# Mutating a nanobody against a Chloroflexota nucleotidyltransferase domain

The target was a nucleotidyltransferase domain-containing protein from Chloroflexota, possibly a single domain of it: MQKRRTQLEAKFGRAWQVAEQGAALLKSEFGAERVAVFGSLLAPNLFHHRSDVDLAVWGLPEDDYFRAVGRLQSLDGQISVDLVVVEMASPRLQKKIAHEGKLL

The starting binder was a 125-residue nanobody: QVQLQESGGGLVQAGGSLRLSCAASGRTSSIYLMGWFRQAPGKEREFVATILFSGDSTYYTDSVKGRFTISRDNAKNTVYLQMNSLKPDDTAVYYCAALELLGRVNADEPQIHYWGQGTQVTVSS

In silico complex, binder last:
């Protein structure tokens, strides 16, 4: 139990590092306008060992989507990144990200 | 749900060609773009090529530009990767990917990625 809790805390810290690195990468390499994190990274009581990093991006060109996914997945072999392009998201998901997300 | 099935992998000599196919089945009407990734032994999975369904716009990673061509056949819901002038460095498992936008208009669902199981390409010197 203590070993699992310590591993989860380390994973949460790595997940935040990946989120920050991913935001910088999206802005510098892909010209993204804004990047936010949302989901379980913002709710530590919901974060678990299978949790992804959820990133929302504005201003990512559509034909760069899979290239961006590939770059984000290379940041850490144990941390998965889920990428949402906000302009392509449903109006309800856009509102959720705007309400709950944290700009990076 | 969308299912992706790759085919066309195999063993080929350097300088040769292969054409990979990715057949999409199931609920395919919401697919917005498809692409190819590859993973060589001991390396991380890397992007290869993508095609947008709304205008057939394409993009390639630098190492394959001029040698690889991604294309699609709407009638068959199939995407192809024509690989010419193959090099030993192209040896990898090639994965098909698709992005579905079911939630763009009517739902709260996030953007959904689908991955195939991969097809092995081996380029001998």
């Amino acid at each position: 139990m203590q070993k699992r809790r310590t591993q989860l805390e380390a994973k949460f810290g790595r997940a935040w590092q990946v989120a920050e690195q991913g935001a910088a990468l999206l802005k510098s390499e892909f010209g993204a306008e804004r990047v936010a994190v949302f989901g379980s990274l913002l709710a530590p009581n919901l974060f678990h060992h299978r949790s992804d990093v959820d990133l929302a991006v504005w201003g990512l060109p559509e034909d760069d989507y899979f290239r961006a996914v590939g770059r984000l997945q290379s940041l850490d072999g144990q941390i998965s990144v889920d990428l949402v392009v906000v302009e392509m998201a449903s109006p309800r998901l856009q509102k959720k990200i705007a309400h709950e997300g944290k700009l990076l | 749900q969308v299912q992706l099935q790759e085919s066309g992998g195999g063993l080929v000599q350097a300088g040769g060609s292969l054409r990979l196919s990715c057949a999409a089945s199931g609920r395919t009407s919401s697919i917005y773009l498809m692409g190819w990734f590859r993973q060589a032994p001991g390396k991380e999975r890397e992007f290869v090529a993508t095609i947008l369904f709304s205008g057939d716009s394409t993009y390639y990673t630098d190492s394959v530009k001029g040698r690889f061509t991604i294309s699609r056949d709407n009638a068959k819901n199939t995407v192809y990767l024509q690989m010419n002038s193959l090099k030993p460095d192209d040896t990898a498992v090639y994965y098909c990917a698709a992005l579905e936008l079911l939630g763009r208009v009517n739902a709260d669902e996030p953007q959904i990625h689908y991955w195939g199981q991969g097809t092995q390409v081996t380029v001998s010197s």

Numbering runs sequentially along each chain, without an antibody scheme. Every structure and binding outcome here was computed, and none was measured.

The site combined an acidic patch (target Glu62, Asp63 and Asp64), neighbouring helical aromatics (target Tyr65 and Phe66), and a strand leading toward the loop around target Ser90. The binder's first two recognition loops, CDR1 and CDR2, met the acidic patch. Its Leu33, Phe37, Phe47 and Ala97 surrounded target Phe66, while its third loop, CDR3, reached the strand and loop.

Each candidate was made from, and compared with, the best design so far, called the parent. All mutations were in the binder, and target residues are marked as such.

## Glycine 103 to phenylalanine and arginine 104 to isoleucine

With these mutations present, predicted binding appeared diminished. In the parent's CDR3, the Gly103 backbone hydrogen-bonded to target Ser90, which Arg104 only grazed. The candidate could not be placed reliably. Two bulky hydrophobic residues may have suited this polar spot poorly.

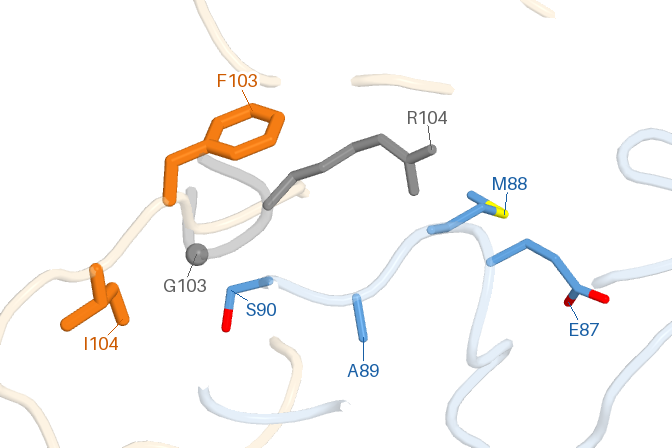
Phe103 and Ile104 laid onto the parent's pose near target Met88 and Ser90, with old side chains gray, new ones orange and target residues blue. In every panel, a dashed line is a polar contact in that particular model; some don't hold up in repeat predictions, and the text doesn't count them.

## Leucine 52 to arginine and histidine 113 to glutamine

When it came to this pair, modelled binding got worse. Leu52 in CDR2 had rested against target Glu62 and Asp63, and His113 in CDR3 had hydrogen-bonded to target Tyr65. Arginine might seem suited to those acids, but no dependable pose emerged, and either mutation could have been responsible.

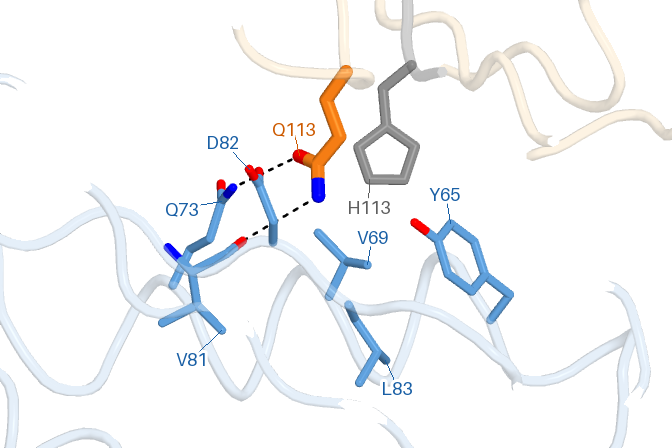
Histidine 113 to glutamine, near target Tyr65, Val69 and Asp82.

## Threonine 58 to glycine

Compared with the parent, the binder carrying threonine 58 to glycine showed a predicted loss of affinity. Thr58 in CDR2 had only brushed target Asp63, and the new pose was uncertain, so contacts explained little. Glycine may have loosened the backbone.

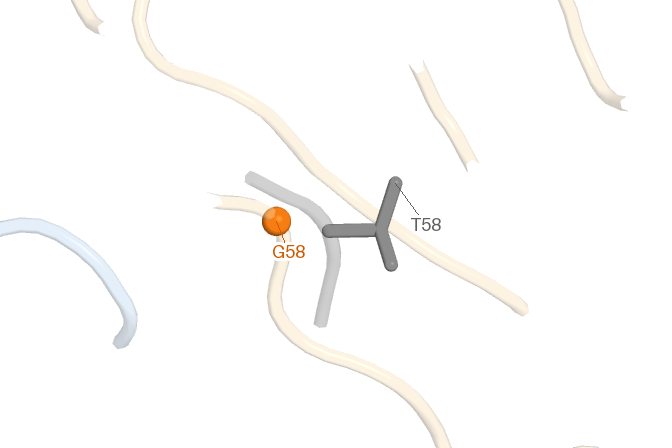
Threonine 58 to glycine, with no target residue close enough to draw.

## Tyrosine 32 to phenylalanine

For tyrosine 32 to phenylalanine, computed affinity diminished versus the parent. Tyr32 in CDR1 had lain against target Glu62 and Met88 and hydrogen-bonded to the glutamate. The candidate had no trustworthy pose, but because phenylalanine lacks only the hydroxyl, that bond probably mattered.

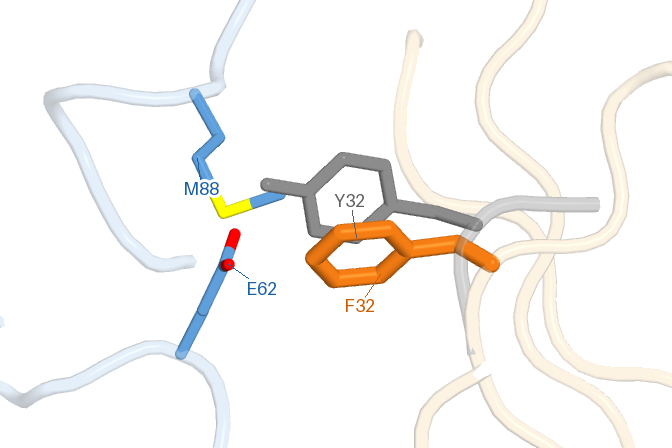
Tyrosine 32 to phenylalanine, beside target Glu62 and Met88.

## Arginine 104 to aspartate and histidine 113 to aspartate

In the presence of both aspartates, predicted binding appeared greatly enhanced. Asp113 kept the hydrogen bond to target Tyr65 and added packing against it. Asp104 remained peripheral, skimming target Ser90 and Pro91, while the binder's Pro110 gained contact with target Leu93.

A more negative CDR3 may have suited nearby target Arg92, although neither mutation was tested alone. This candidate became the parent.

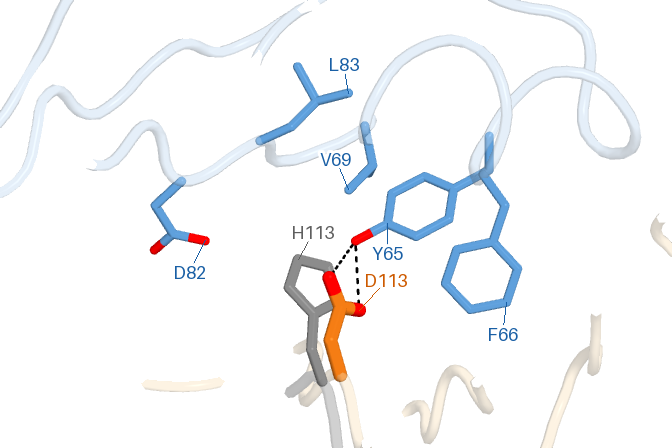
Histidine 113 to aspartate, near target Tyr65, Phe66 and Asp82.

## Aspartate 104 to arginine and isoleucine 112 to leucine

With this pair, modelled binding got much worse. Arg104 left the neighbourhood of target Ser90 for a salt bridge with target Glu62, and position 112 made no lasting contact before or after. The binder's Thr50, Pro110 and Gln111 lost packing against target Asp63, Leu93 and Val84, respectively. The new bridge may have come at the expense of the wider fit.

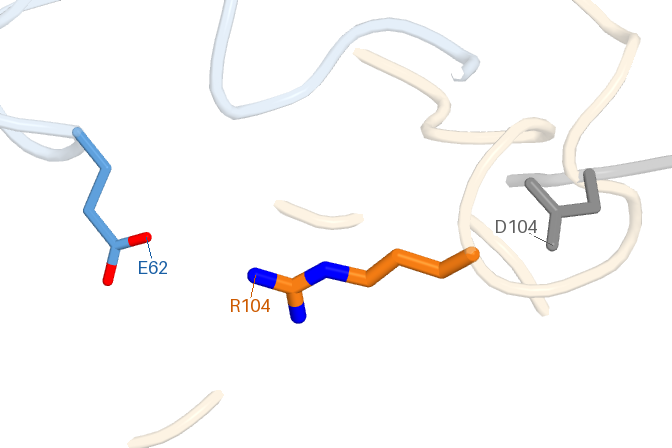
Aspartate 104 to arginine near target Glu62, with the parent laid onto the new pose.

## Tyrosine 32 to arginine and leucine 52 to tryptophan

Relative to the parent, this candidate showed a large loss of predicted affinity. Both original residues had leaned on target Glu62, and the replacements yielded no reliable pose. Losing the tyrosine's hydrogen bond or crowding the patch with tryptophan could each have contributed.

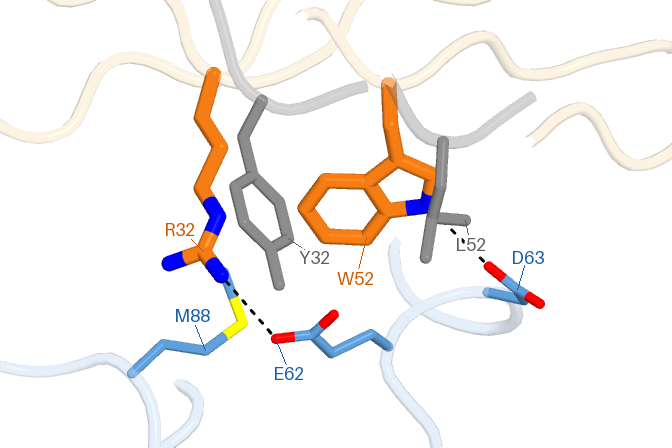
Arg32 and Trp52 replacing tyrosine and leucine, near target Glu62, Asp63 and Met88.

## Proline 110 to glutamate

For proline 110 to glutamate, computed affinity improved greatly over the parent. Proline, in CDR3, had simply packed against target Leu93. Glutamate kept that contact and hydrogen-bonded to both the backbone and side chain of target Ser90, against which the binder's Asp104 now settled.

A carboxylate can accept hydrogen bonds that proline's ring cannot. These apparently outweighed the packing lost by the binder's Thr50 and Ala107 against target Asp63 and Arg92. The mutation was carried forward.

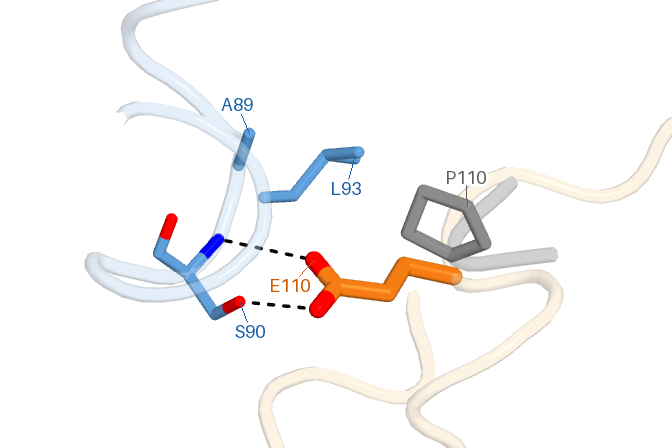
Proline 110 to glutamate, beside target Ala89, Ser90 and Leu93.

## Tyrosine 59 to leucine and leucine 99 to serine

With these mutations, predicted binding appeared sharply diminished. In this parent, Tyr59 lay against target Arg67 and Leu99 against target Tyr65. The candidate's placement was unresolved, but small, polar serine would plausibly cover an aromatic ring less well, and leucine lacks tyrosine's flat face.

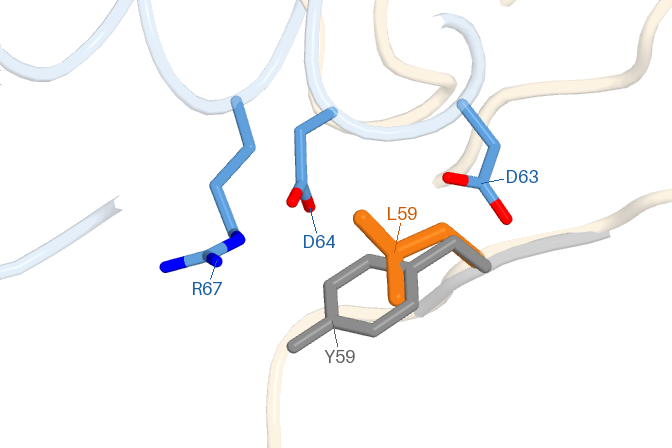
Tyrosine 59 to leucine, laid onto the parent's pose near target Asp63, Asp64 and Arg67.

## Tyrosine 32 to asparagine and leucine 52 to asparagine

As for the two asparagines, modelled binding got far worse. Asn52 hydrogen-bonded to target Asp63, but Asn32 scarcely reached target Glu62 and lost contact with target Met88. The pose shifted, separating the binder's framework residues Phe37 and Glu44 from target Gly70 and Ser74. Asparagine was probably too short to stand in for tyrosine.

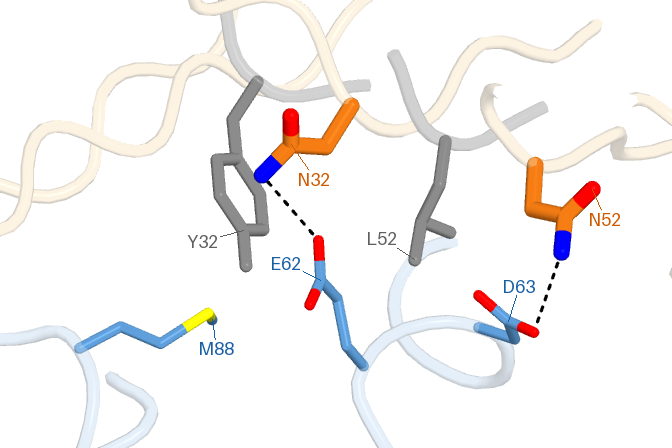
New asparagines at 32 and 52, near target Glu62, Asp63 and Met88.

## Leucine 33 to alanine and aspartate 104 to arginine

Against the parent, this binder showed a steep loss of predicted affinity. Leu33 had covered target Tyr65 and Phe66, and Asp104 had touched target Ser90. No convincing pose emerged. Reduced hydrophobic cover and a positive charge near target Arg92 were both possible causes.

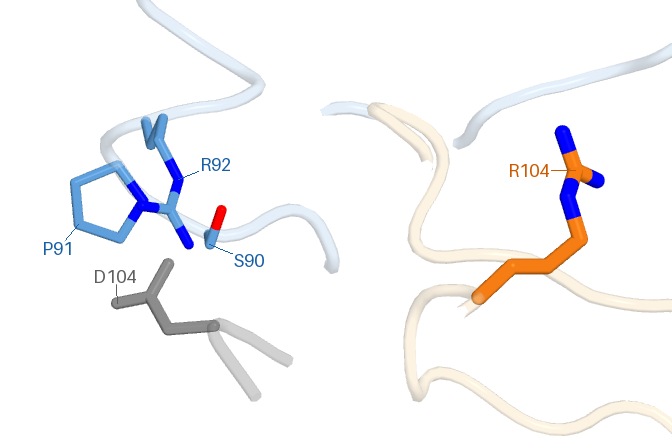
Aspartate 104 to arginine, laid onto the parent's pose near target Ser90, Pro91 and Arg92.

## Tyrosine 32 to aspartate and alanine 98 to aspartate

For these two aspartates, computed affinity fell far below the parent's. The pose was uncertain, but Asp32 would have replaced a hydrogen bond to target Glu62 with a like charge. Asp98 would have put a charge near hydrophobic target Phe66, which alanine had only grazed.

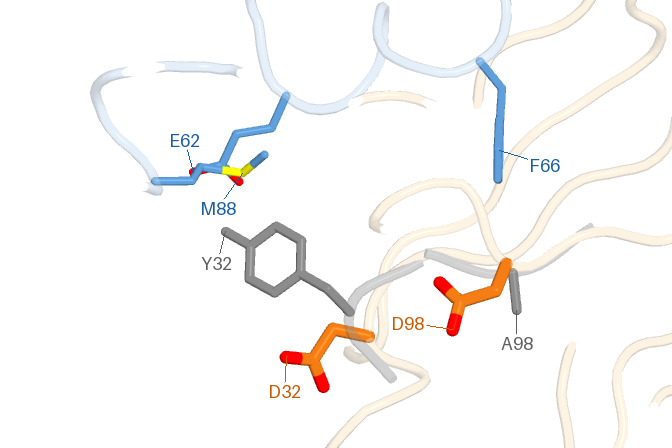
New aspartates at 32 and 98, laid onto the parent's pose near target Glu62, Phe66 and Met88.

## Leucine 52 to histidine and glutamine 111 to leucine

In the presence of this pair, predicted binding appeared greatly diminished. Gln111 had nestled against target Val84 and Met88 and hydrogen-bonded to the backbone of target Val85, which leucine's side chain cannot do. Histidine may also have disturbed the packing of Leu52 on the acidic patch, but no reliable pose was available to check.

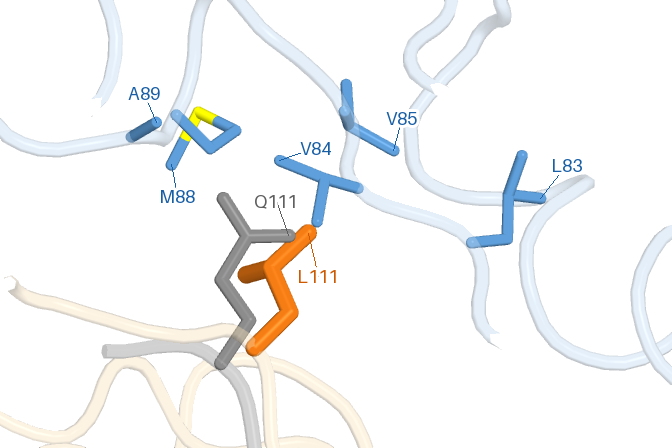
Glutamine 111 to leucine, near target Val84, Val85 and Met88.

## Tyrosine 32 to histidine and alanine 97 to glutamate

When it came to these mutations, modelled binding got much worse. The candidate could not be positioned with confidence. Histidine may have fallen short of tyrosine's partner, target Glu62, while glutamate added bulk and charge where little Ala97 had fitted against target Phe66.

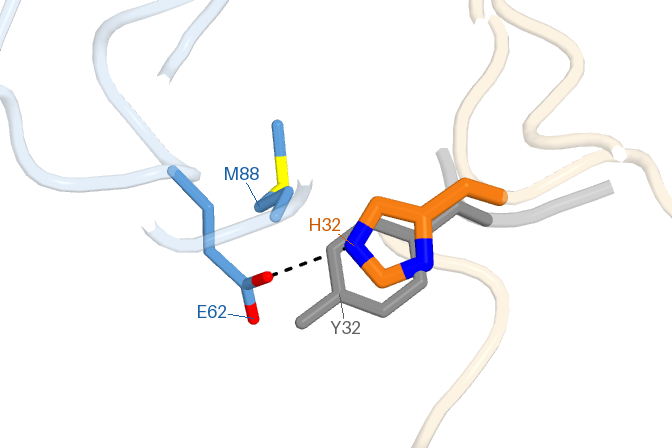
Tyrosine 32 to histidine, beside target Glu62 and Met88.

## Glutamate 110 to threonine and aspartate 113 to methionine

Compared with the parent, this candidate lost predicted affinity. The shorter Thr110 gave up both hydrogen bonds to target Ser90. Met113 traded the bond to target Tyr65 for packing against target Phe66 and Val69, and removed a negative charge near target Asp82. Elsewhere, the binder's Tyr59 gained a hydrogen bond to target Asp63, while its Leu33 left target Tyr65. The gains apparently did not cover the losses.

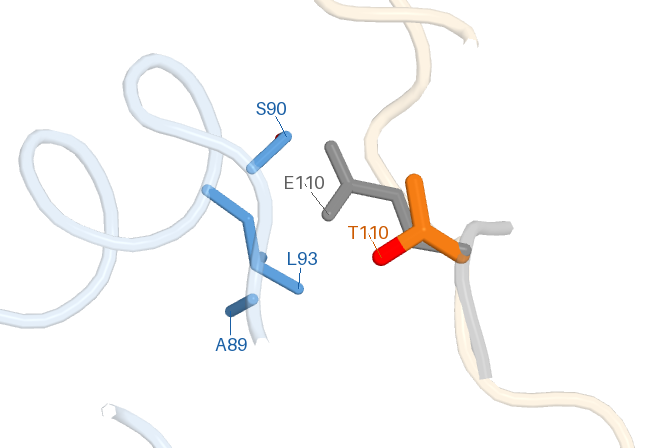
Glutamate 110 to threonine, beside target Ala89, Ser90 and Leu93.

## Tyrosine 32 to phenylalanine and aspartate 104 to glutamate

For this pair, computed affinity dropped sharply versus the parent. Both residues kept their packing, Glu104 against target Ser90, but Phe32 lost the hydrogen bond to target Glu62. The binder's Glu44 also lost its bond to target Ser74. This again suggested a role for the hydroxyl, although the longer Glu104 may have contributed.

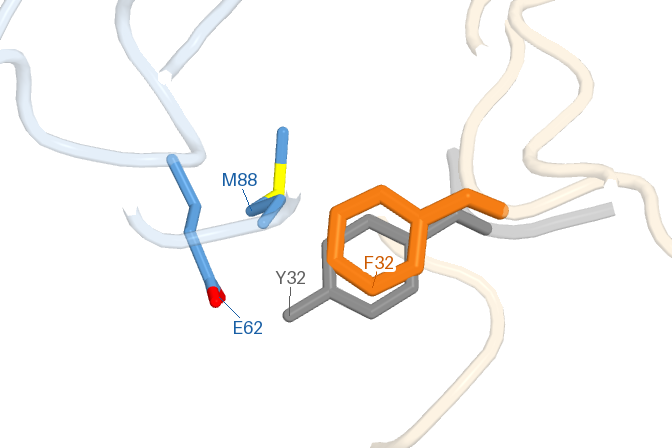
Tyrosine 32 to phenylalanine, with target Glu62 and Met88.

## Tyrosine 59 to arginine and aspartate 113 to threonine

With these mutations present, predicted binding appeared enhanced. Arg59 exchanged tyrosine's contact with target Arg67 for salt bridges to target Asp63 and Asp64. Thr113 gave up the bond to target Tyr65, but packed against target Phe66 and removed a like charge near target Asp82.

The binder's Thr50 and Leu99 also closed on target Phe66, though some packing elsewhere was lost. Better charge matching at either position could explain the gain, and both mutations were kept.

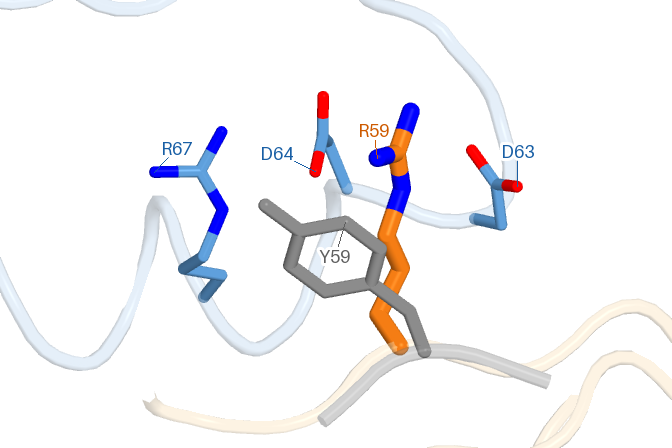
Tyrosine 59 to arginine, near target Asp63, Asp64 and Arg67.

## Leucine 52 to isoleucine and glutamine 111 to glutamate

As for this pair, modelled binding got worse. Ile52 added contact with target Asp63, and Glu111 retained the bond to the backbone of target Val85, so local contacts did not explain the decline. Further off, the binder's Ser57 lost packing against target Asp63, and its Arg59 approached target Arg67, a possible repulsion. The parent was retained.

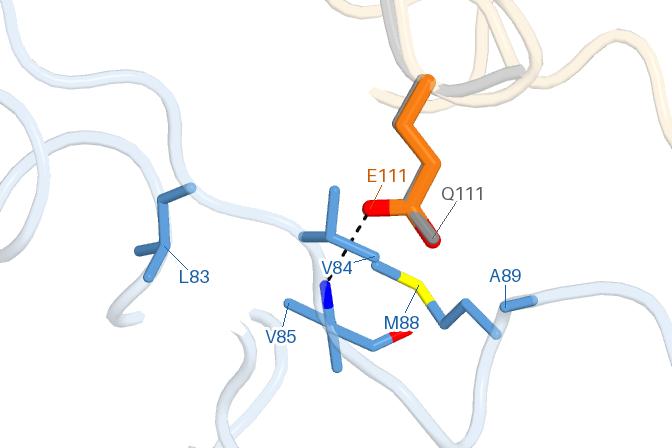
Glutamine 111 to glutamate, near target Val84, Val85 and Met88.

## What this target wants from a binder

The best design carried tyrosine 59 to arginine, arginine 104 to aspartate, proline 110 to glutamate and histidine 113 to threonine, and was predicted to bind far better than the start.

Its sequence was: QVQLQESGGGLVQAGGSLRLSCAASGRTSSIYLMGWFRQAPGKEREFVATILFSGDSTRYTDSVKGRFTISRDNAKNTVYLQMNSLKPDDTAVYYCAALELLGDVNADEEQITYWGQGTQVTVSS

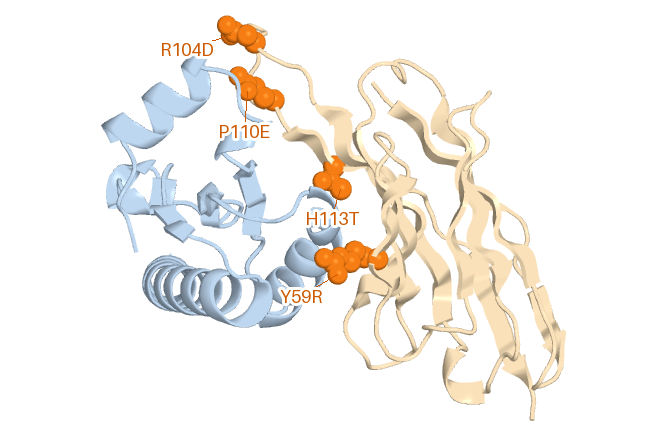
The final complex, with the target pale blue, the binder pale orange and side chains differing from the start as orange spheres.

At the target's acidic patch, the predictions favored a binder with Tyr32, hydroxyl intact, and a positive Arg59. Around target Tyr65 and Phe66, they favored an uncharged, largely hydrophobic cover from the binder's Leu33, Phe37, Phe47, Thr50, Ala97, Leu99 and Thr113.

In CDR3, they favored Gln111 bonded to the target's strand and acids facing its loop. Glu110, the only gain isolated by a single mutation, bonded twice to target Ser90, and Asp104 ended up salt-bridged to target Arg92.

The predictions argued against replacing the binder's Tyr32 or putting glycine at 58. On the weaker evidence of paired mutations, they also disfavored replacing its Leu52 or Gln111, shrinking its Leu33 or Leu99, placing acids at 97 or 98, and restoring arginine at 104.